# Design review: a minibinder for phosphoenolpyruvate carboxylase

The starting design is a three-helix, 72-residue minibinder set against a largely helical surface of a gammaproteobacterial phosphoenolpyruvate carboxylase.

Target sequence: QDNCQQNLPLHIAPVRFASWMGGDRDGNPNVTHQITQEVLWLSRWQAADLYLRDIENLRWELSIQSCSEEMVQAIGSPHPEPYREYLRATRERLKATRHWLAQRLQGLEADDSNVIKSKDELLQPLLLCYRSLIDSNLPEIANGQLLDFFYRVNCFGIVLL

Starting binder: DDDDDDIDAFFDFLFNLLEGIGSKNEYYRKRAMDLKAAAKDLLKNADSEEDYEEAAELIVQLIALYRFMISQ

Computed backbone of the complex, before any changes:
């Protein structure tokens, strides 16, 4: 029932259409490559921006103190709001990723040291939160917005060139 | 009609992108909406190479406008 294939055409279709328009329509080869590359980078910027909104919504929803020892170790100490604290790093990396893409869209070199470079780098923090909620006997929360967000990231990814 | 679906998906993407950028400058937002409408109409009614070339030029202008708005 969580078949993410039904959402892929919407993300891929704009890139395919832009490539088709430039390539198949007897366009200038330089314009064709420009449109395709720009749409790809805009799509990635949009994904980072949407994920940033998703992570903030998730941080708002996860106002829970109960967590696993694994979570305590990941934060480095007990915390009154461990999920919000733990996901701060992910939020900052999404901000860095969105910023990096904005700078690359302007033709600028940008520091990529804090950029999310693969979807696994976003999935792993979400999985840790999931395990921690299950470990805390909160499966209804784990299977809510968190799992929905996990599936969106798994389906749509975040791919750097 | 696969071309119409691709056109709709592409402009749905451009609309969502504009909404994600926000409304910091209403003048540029309105210009982006006008460019999208013009390019979409031209593609939906296109029957010549000149039509597709004109639509491509509008899309290039729109992409440049988005790059400018994102850089704010």
């Amino acid at each position: 029932q969580d078949n993410c294939q039904q959402n892929l055409p919407l993300h891929i279709a704009p890139v395919r259409f832009a490539s088709w328009m430039g390539g198949d329509r007897d366009g200038n080869p330089n314009v064709t490559h420009q449109i395709t590359q720009e749409v790809l980078w805009l799509s990635r910027w949009q994904a980072a921006d949407l994920y940033l909104r998703d992570i903030e919504n998730l941080r708002w929803e996860l106002s829970i103190q109960s967590c696993s020892e694994e979570m305590v170790q990941a934060i480095g100490s007990p915390h009154p709001e461990p999920y919000r604290e733990y996901l701060r790093a992910t939020r900052e990396r999404l901000k860095a990723t969105r910023h990096w893409l904005a700078q690359r869209l302007q033709g600028l070199e940008a520091d990529d040291s804090n950029v999310i470079k693969s979807k696994d780098e976003l999935l792993q923090p979400l999985l840790l939160c999931y395990r921690s909620l299950i470990d805390s006997n909160l499966p209804e929360i784990a299977n809510g917005q968190l799992l929905d967000f996990f599936y969106r990231v798994n389906c749509f990814g975040i791919v750097l060139l | 009609d696969d071309d119409d679906d691709d056109i709709d998906a592409f402009f749905d993407f451009l609309f969502n992108l504009l909404e994600g950028i926000g409304s910091k400058n209403e003048y540029y937002r309105k210009r982006a909406m006008d460019l999208k409408a013009a390019a979409k109409d031209l593609l939906k009614n296109a029957d010549s190479e000149e039509d597709y070339e004109e639509a491509a030029e509008l899309i290039v202008q729109l992409i440049a406008l988005y790059r400018f708005m994102i850089s704010q």

Binder helix 1 lies along the target's F17, L42 and Q46, while helix 2 reaches the target's F17 and M21. Helix 3 crosses the target's I35, E38 and L42 and ends by its A102 and Q106. All structures and binding outcomes here are computed, not measured. Each mutant carries swaps in the binder and is compared with the baseline, the best design so far.

## Y52E and A55W

In helix 3, Y52 rests against the target's R25, and A55 has no steady partner. With both swaps logged, predicted affinity is much worse, and no reliable pose emerges. Glutamate near the target's D26 may be repelled, or tryptophan may not fit.

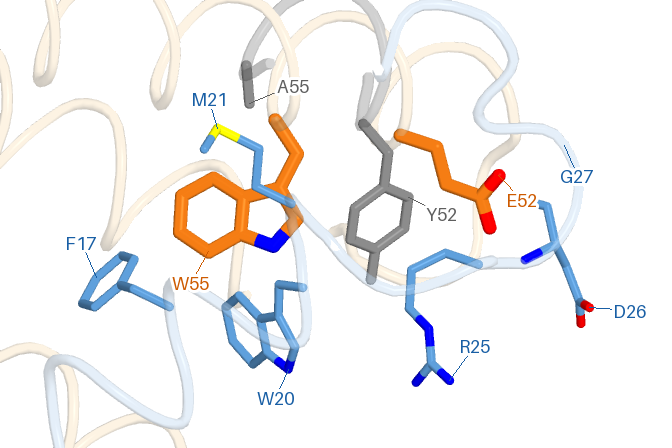
Y52E and A55W near the target's W20, R25 and D26, with old side chains gray, new ones orange and target residues blue. Each close-up shows one of several predicted models, with close polar atoms joined by dashes; the description keeps to bonds found in a majority of the models.

## R67Q and S71Q

R67 forms a salt bridge with the target's E38, leans on its L105 and hydrogen-bonds to its Q106 backbone. S71 also touches that Q106. When both become glutamine, the modelled complex is far weaker and cannot be placed with confidence. Losing the charge opposite the target's E38 is a plausible cause.

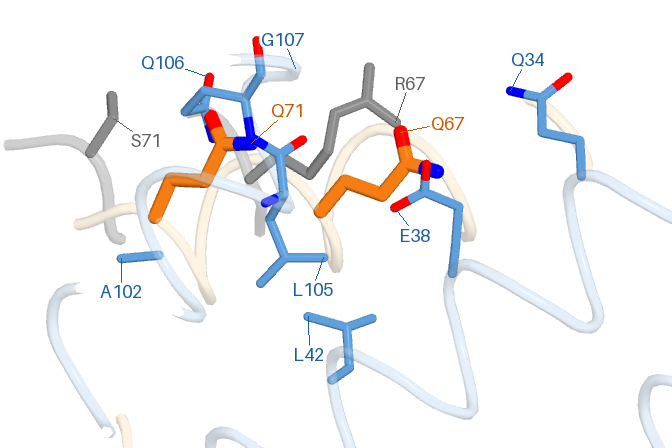
R67Q and S71Q, laid onto the baseline's pose, near the target's E38, L105 and Q106.

## F13V and L17I

In helix 1, F13 touches the target's P14, L42 and S43, and L17 touches its L42, W45 and Q46. Introduced together, the swaps improve predicted affinity, and both enter the baseline.

V13 now meets the target's L10, while I17 keeps its L42. Elsewhere, binder D3 gains a hydrogen bond to the target's W20, and binder Y52 gains packing against its W20 and M21. The more compact, branched pair may let the binder settle toward that patch.

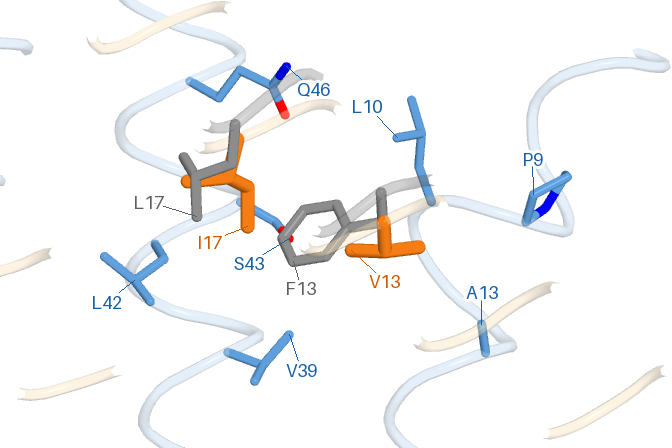
F13V and L17I beside the target's L10, L42 and Q46.

## I17K and I70L

I17 sits on the target's L42, and I70, late in helix 3, on its W45 and A102. This pair logs a large drop in computed affinity. The binder adopts a different pose, with neither new residue in steady contact. Lysine probably suits the hydrophobic site poorly, though leucine's different branching could also matter.

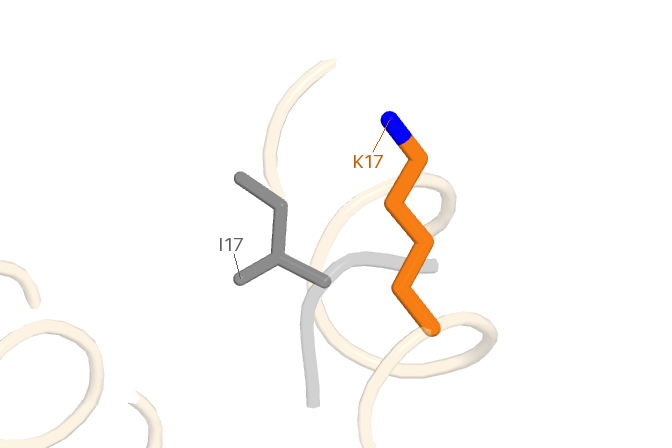
I17K, with the old binder laid onto the new pose and no target residue close enough to draw.

## N16A, E49V and R67P

N16 has a backbone hydrogen bond with the target's Q46, E49 grazes its D26, and R67 pairs with its E38. When all three change, the predicted complex is much weaker, with no dependable pose. Proline is the main suspect, since it removes the salt bridge and tends to break helices.

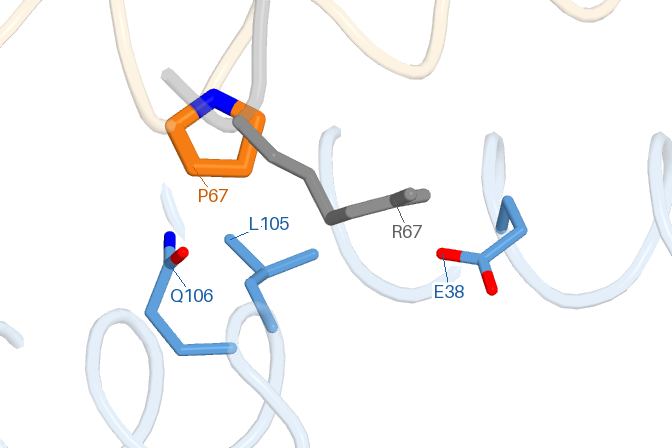
R67P, laid onto the baseline's pose, by the target's E38, L105 and Q106.

## I7Q, E49Y and I70M

I7 leans on the target's W20, E49 skims its D26, and I70 contacts its W45 and A102. Together these swaps severely compromise predicted affinity and leave the pose uncertain. Altering hydrophobic contacts at opposite ends of the interface may be responsible.

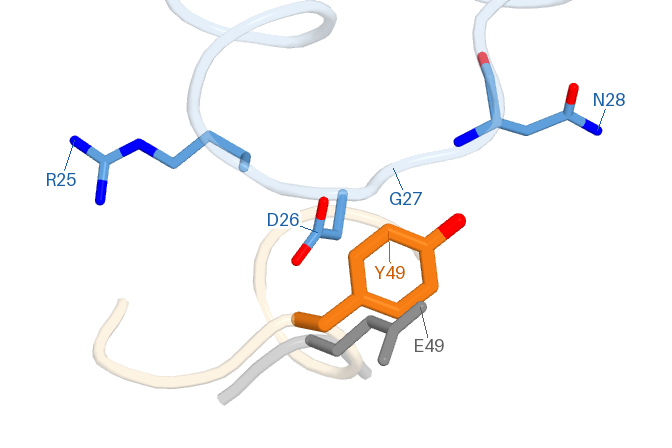
E49Y, laid onto the baseline's pose, near the target's R25 and D26.

## V13I and N16G

V13 touches the target's L10, and N16 has its backbone hydrogen bond with the target's Q46. With the pair logged, predicted affinity is about maintained, and the baseline stands.

I13 additionally reaches the target's P9 and A13, and G16 keeps the backbone bond. Binder D6 gains the target's W20 as binder D3 loses it, and binder L43 leaves the target's M21, so gains and losses may cancel.

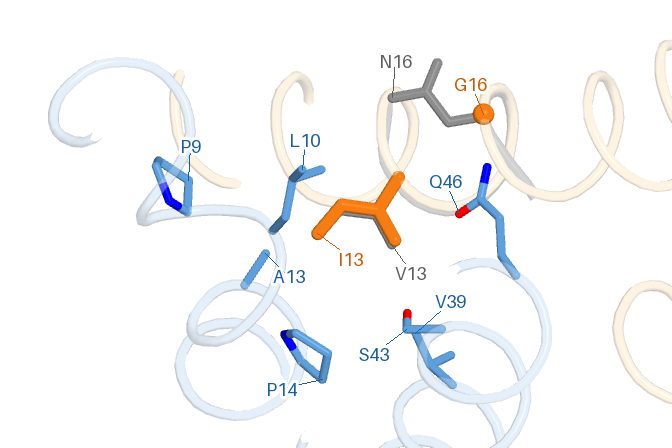
V13I and N16G near the target's P9, L10, A13 and Q46.

## V13I and L43M

V13 again starts on the target's L10, while L43 in helix 2 touches its W20 and M21. When both are swapped, the modelled complex is about as tight, and neither swap is kept.

I13 stays on the target's L10, and M43 contacts its F17 and W20. Binder D3 loses its hydrogen bond to that W20, and binder R67 its packing on the target's L105. Both swapped positions appear to tolerate a similar hydrophobic residue.

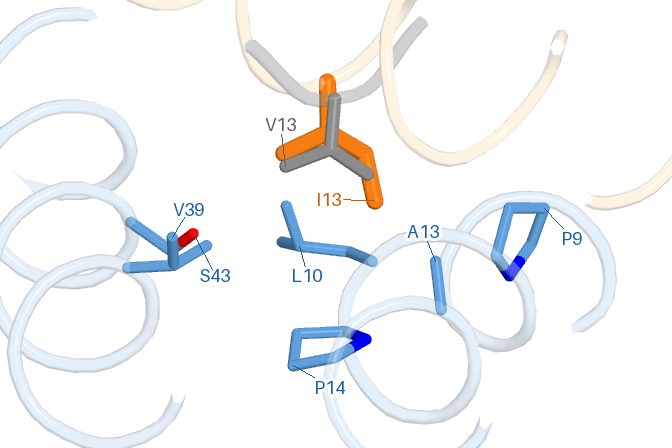
V13I beside the target's P9, L10 and A13.

## I17V, Y52M and R67F

I17 contacts the target's L42, Y52 spans its W20, M21 and R25, and R67 pairs with its E38. Introduced into the binder, these swaps give far poorer computed affinity and no trustworthy pose. Phenylalanine cannot form the salt bridge, and the two smaller side chains may also give up packing.

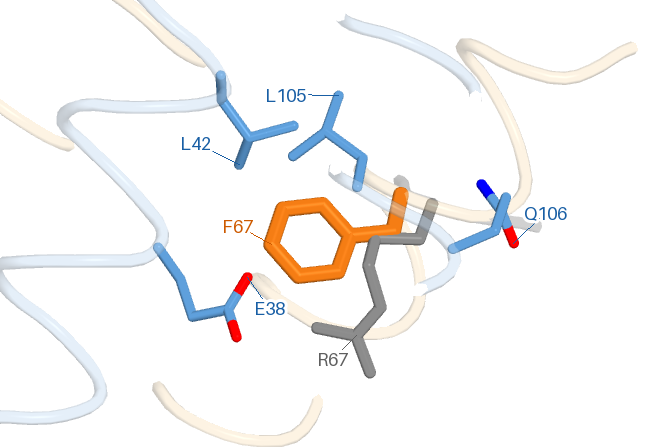
R67F, laid onto the baseline's pose, near the target's E38 and L105.

## F10L and I63L

F10 in helix 1 covers the target's P14, F17 and V39, and I63 in helix 3 covers its I35, E38 and L42. The prediction logged for this mutant is much worse affinity.

The pose shifts: L10 touches the target's V39 and L40, L63 loses its L42, and binder L43 leaves its W20 and M21. Both swaps remain hydrophobic, so shape seems to matter at one or both positions.

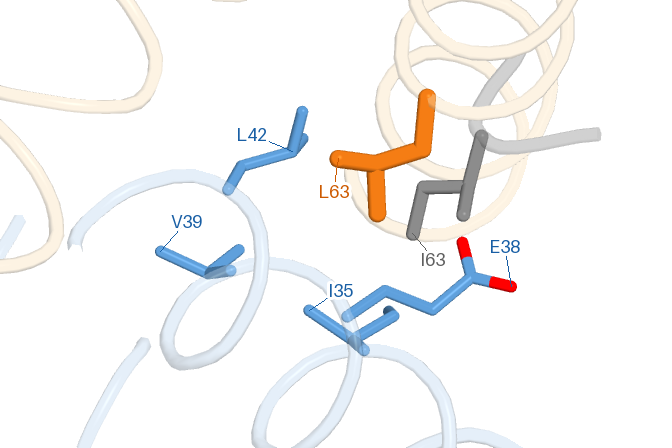
I63L against the target's I35, E38 and L42.

## D3G, V13S and Y52H

D3 hydrogen-bonds to the target's W20 and forms a salt bridge with its R25. V13 touches the target's L10, and Y52 its W20, M21 and R25. When all three are replaced, the predicted complex is far weaker and its pose unresolved. Glycine gives up D3's side-chain bonds, while serine and histidine probably offer less hydrophobic packing.

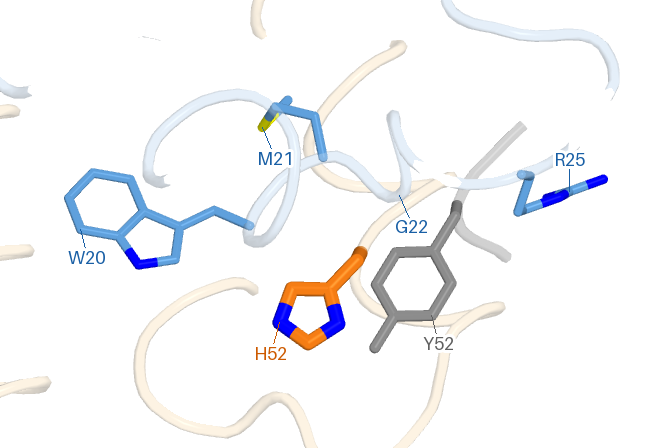
Y52H by the target's W20, M21 and R25.

## V13T and I70K

V13 rests on the target's L10, and I70 on its W45 and A102. In combination, the swaps greatly reduce expected affinity, and no convincing pose remains. Threonine resembles valine in shape, but both swaps bring polar groups to nonpolar partners, which is probably costly.

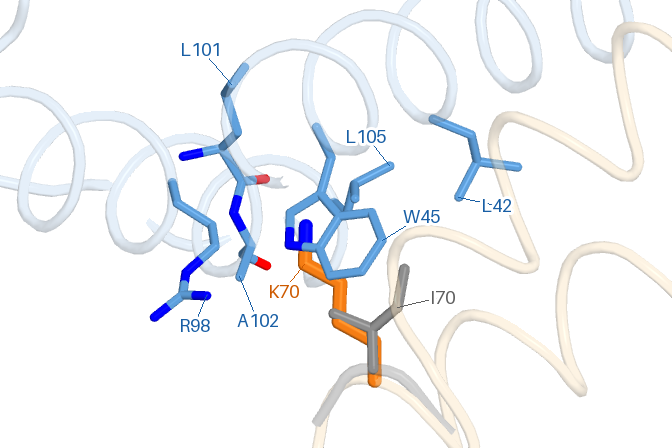
I70K, laid onto the baseline's pose, near the target's W45, R98 and A102.

## A56L, R67K and S71M

Along helix 3, A56 only brushes the target's M21, V31 and I35. R67 pairs with the target's E38, and S71 touches its Q106. With these logged, predicted affinity improves, and all three join the baseline.

L56 packs against the target's M21, V31 and T32, plausibly filling space that alanine leaves empty. K67 keeps the salt bridge and hydrogen-bonds to the target's L105 backbone, while M71 stays on its Q106. Binder Y52 loses the target's W20. The gain cannot be assigned to any one swap.

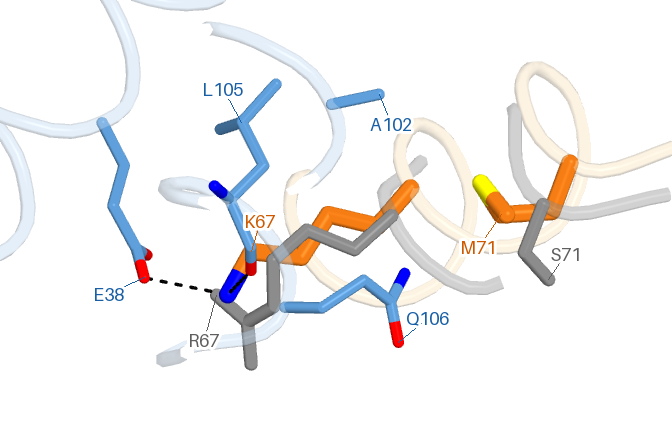
R67K and S71M by the target's E38, L105 and Q106.

## I17P and Y52Q

I17 now touches the target's L42 and S43, and Y52 its M21 and R25. When both swaps are introduced, the modelled complex is much weaker.

The pose shifts, P17 only grazes the target's Q46, and Q52 keeps just its M21. Binder D3 loses the target's W20 and R25, although binder D6 and F10 pick up that W20. Proline probably distorts helix 1, and losing the tyrosine ring may add to the cost.

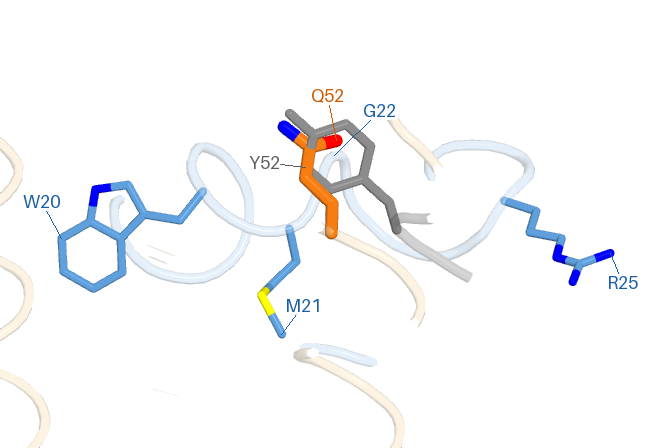
Y52Q near the target's M21 and R25.

## K36L and F68K

Neither K36 in helix 2 nor F68 in helix 3 touches the target steadily. Introduced together, the swaps give better predicted affinity, and both are carried forward.

The new residues also lack steady contacts. Binder D3 trades its bonds with the target's W20 and R25 for a hydrogen bond to its S19. Binder D6 and F10 gain the target's W20, and F10 leaves its P14. These contacts do not clearly explain the improvement, which may arise within the binder's own fold.

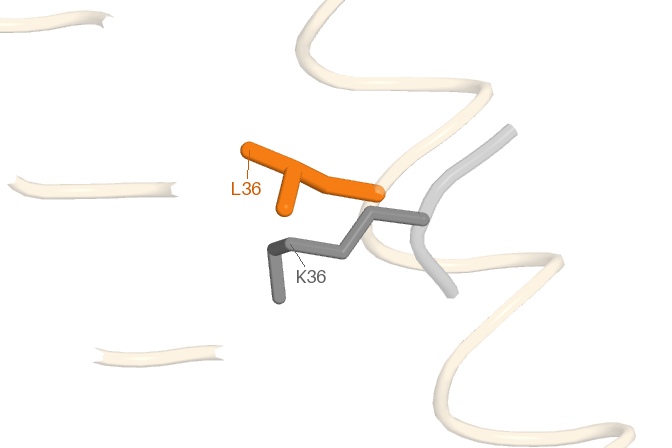
K36L, with no target residue close enough to draw.

## L43M and I59H

L43 touches the target's W20, and I59 in helix 3 its I35. This mutant logs worse computed affinity, so the baseline stands.

M43 contacts the target's W20 and M21, H59 leaves its I35 for its F17, and binder D3 loses the bond to the target's S19. Since L43M was tolerated in an earlier combination, the more polar histidine is the likelier cause.

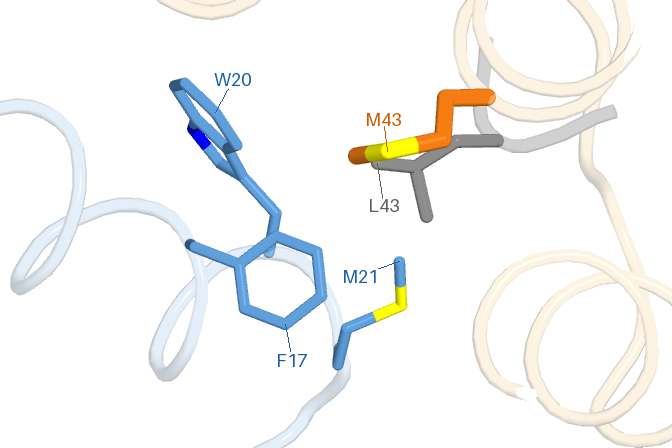
L43M beside the target's F17, W20 and M21.

## The final design and what the target favors

The best design carries F13V, L17I, K36L, A56L, R67K, F68K and S71M. It is predicted to bind far better than the start, with a confidently modelled interface.

Final binder: DDDDDDIDAFFDVLFNILEGIGSKNEYYRKRAMDLLAAAKDLLKNADSEEDYEEALELIVQLIALYKKMIMQ

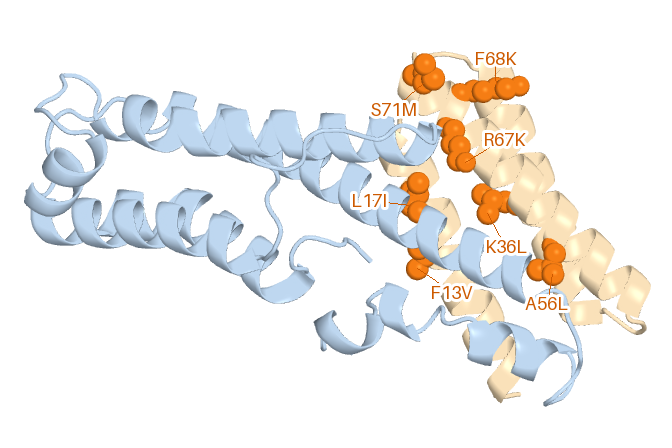
The final complex, target pale blue and binder pale orange, with side chains that differ from the start as orange spheres.

The predictions favor a hydrophobic face bordered by a few charged contacts, although swaps always come in groups, so each preference is an inference. Around the target's F17, W20 and M21, they favor nonpolar or aromatic side chains: binder I7, F10, L43, Y52 and L56. Binder I59, V60, I63, Y66 and I17 cover the target's I35 and L42, and binder I70 meets its W45 and A102. Binder position 13 suits valine or isoleucine.

At the edges, the favored design keeps a positive charge at binder position 67, opposite the target's E38, and aspartates at binder positions 3 and 6, by the target's S19 and R16.

The predictions argue against prolines within the helices, polar side chains on the hydrophobic face, and an uncharged binder position 67. Every mutant replacing binder Y52 or I70 is predicted to fare far worse, as is the one pairing F10L with I63L, so even conservative swaps at these positions deserve caution.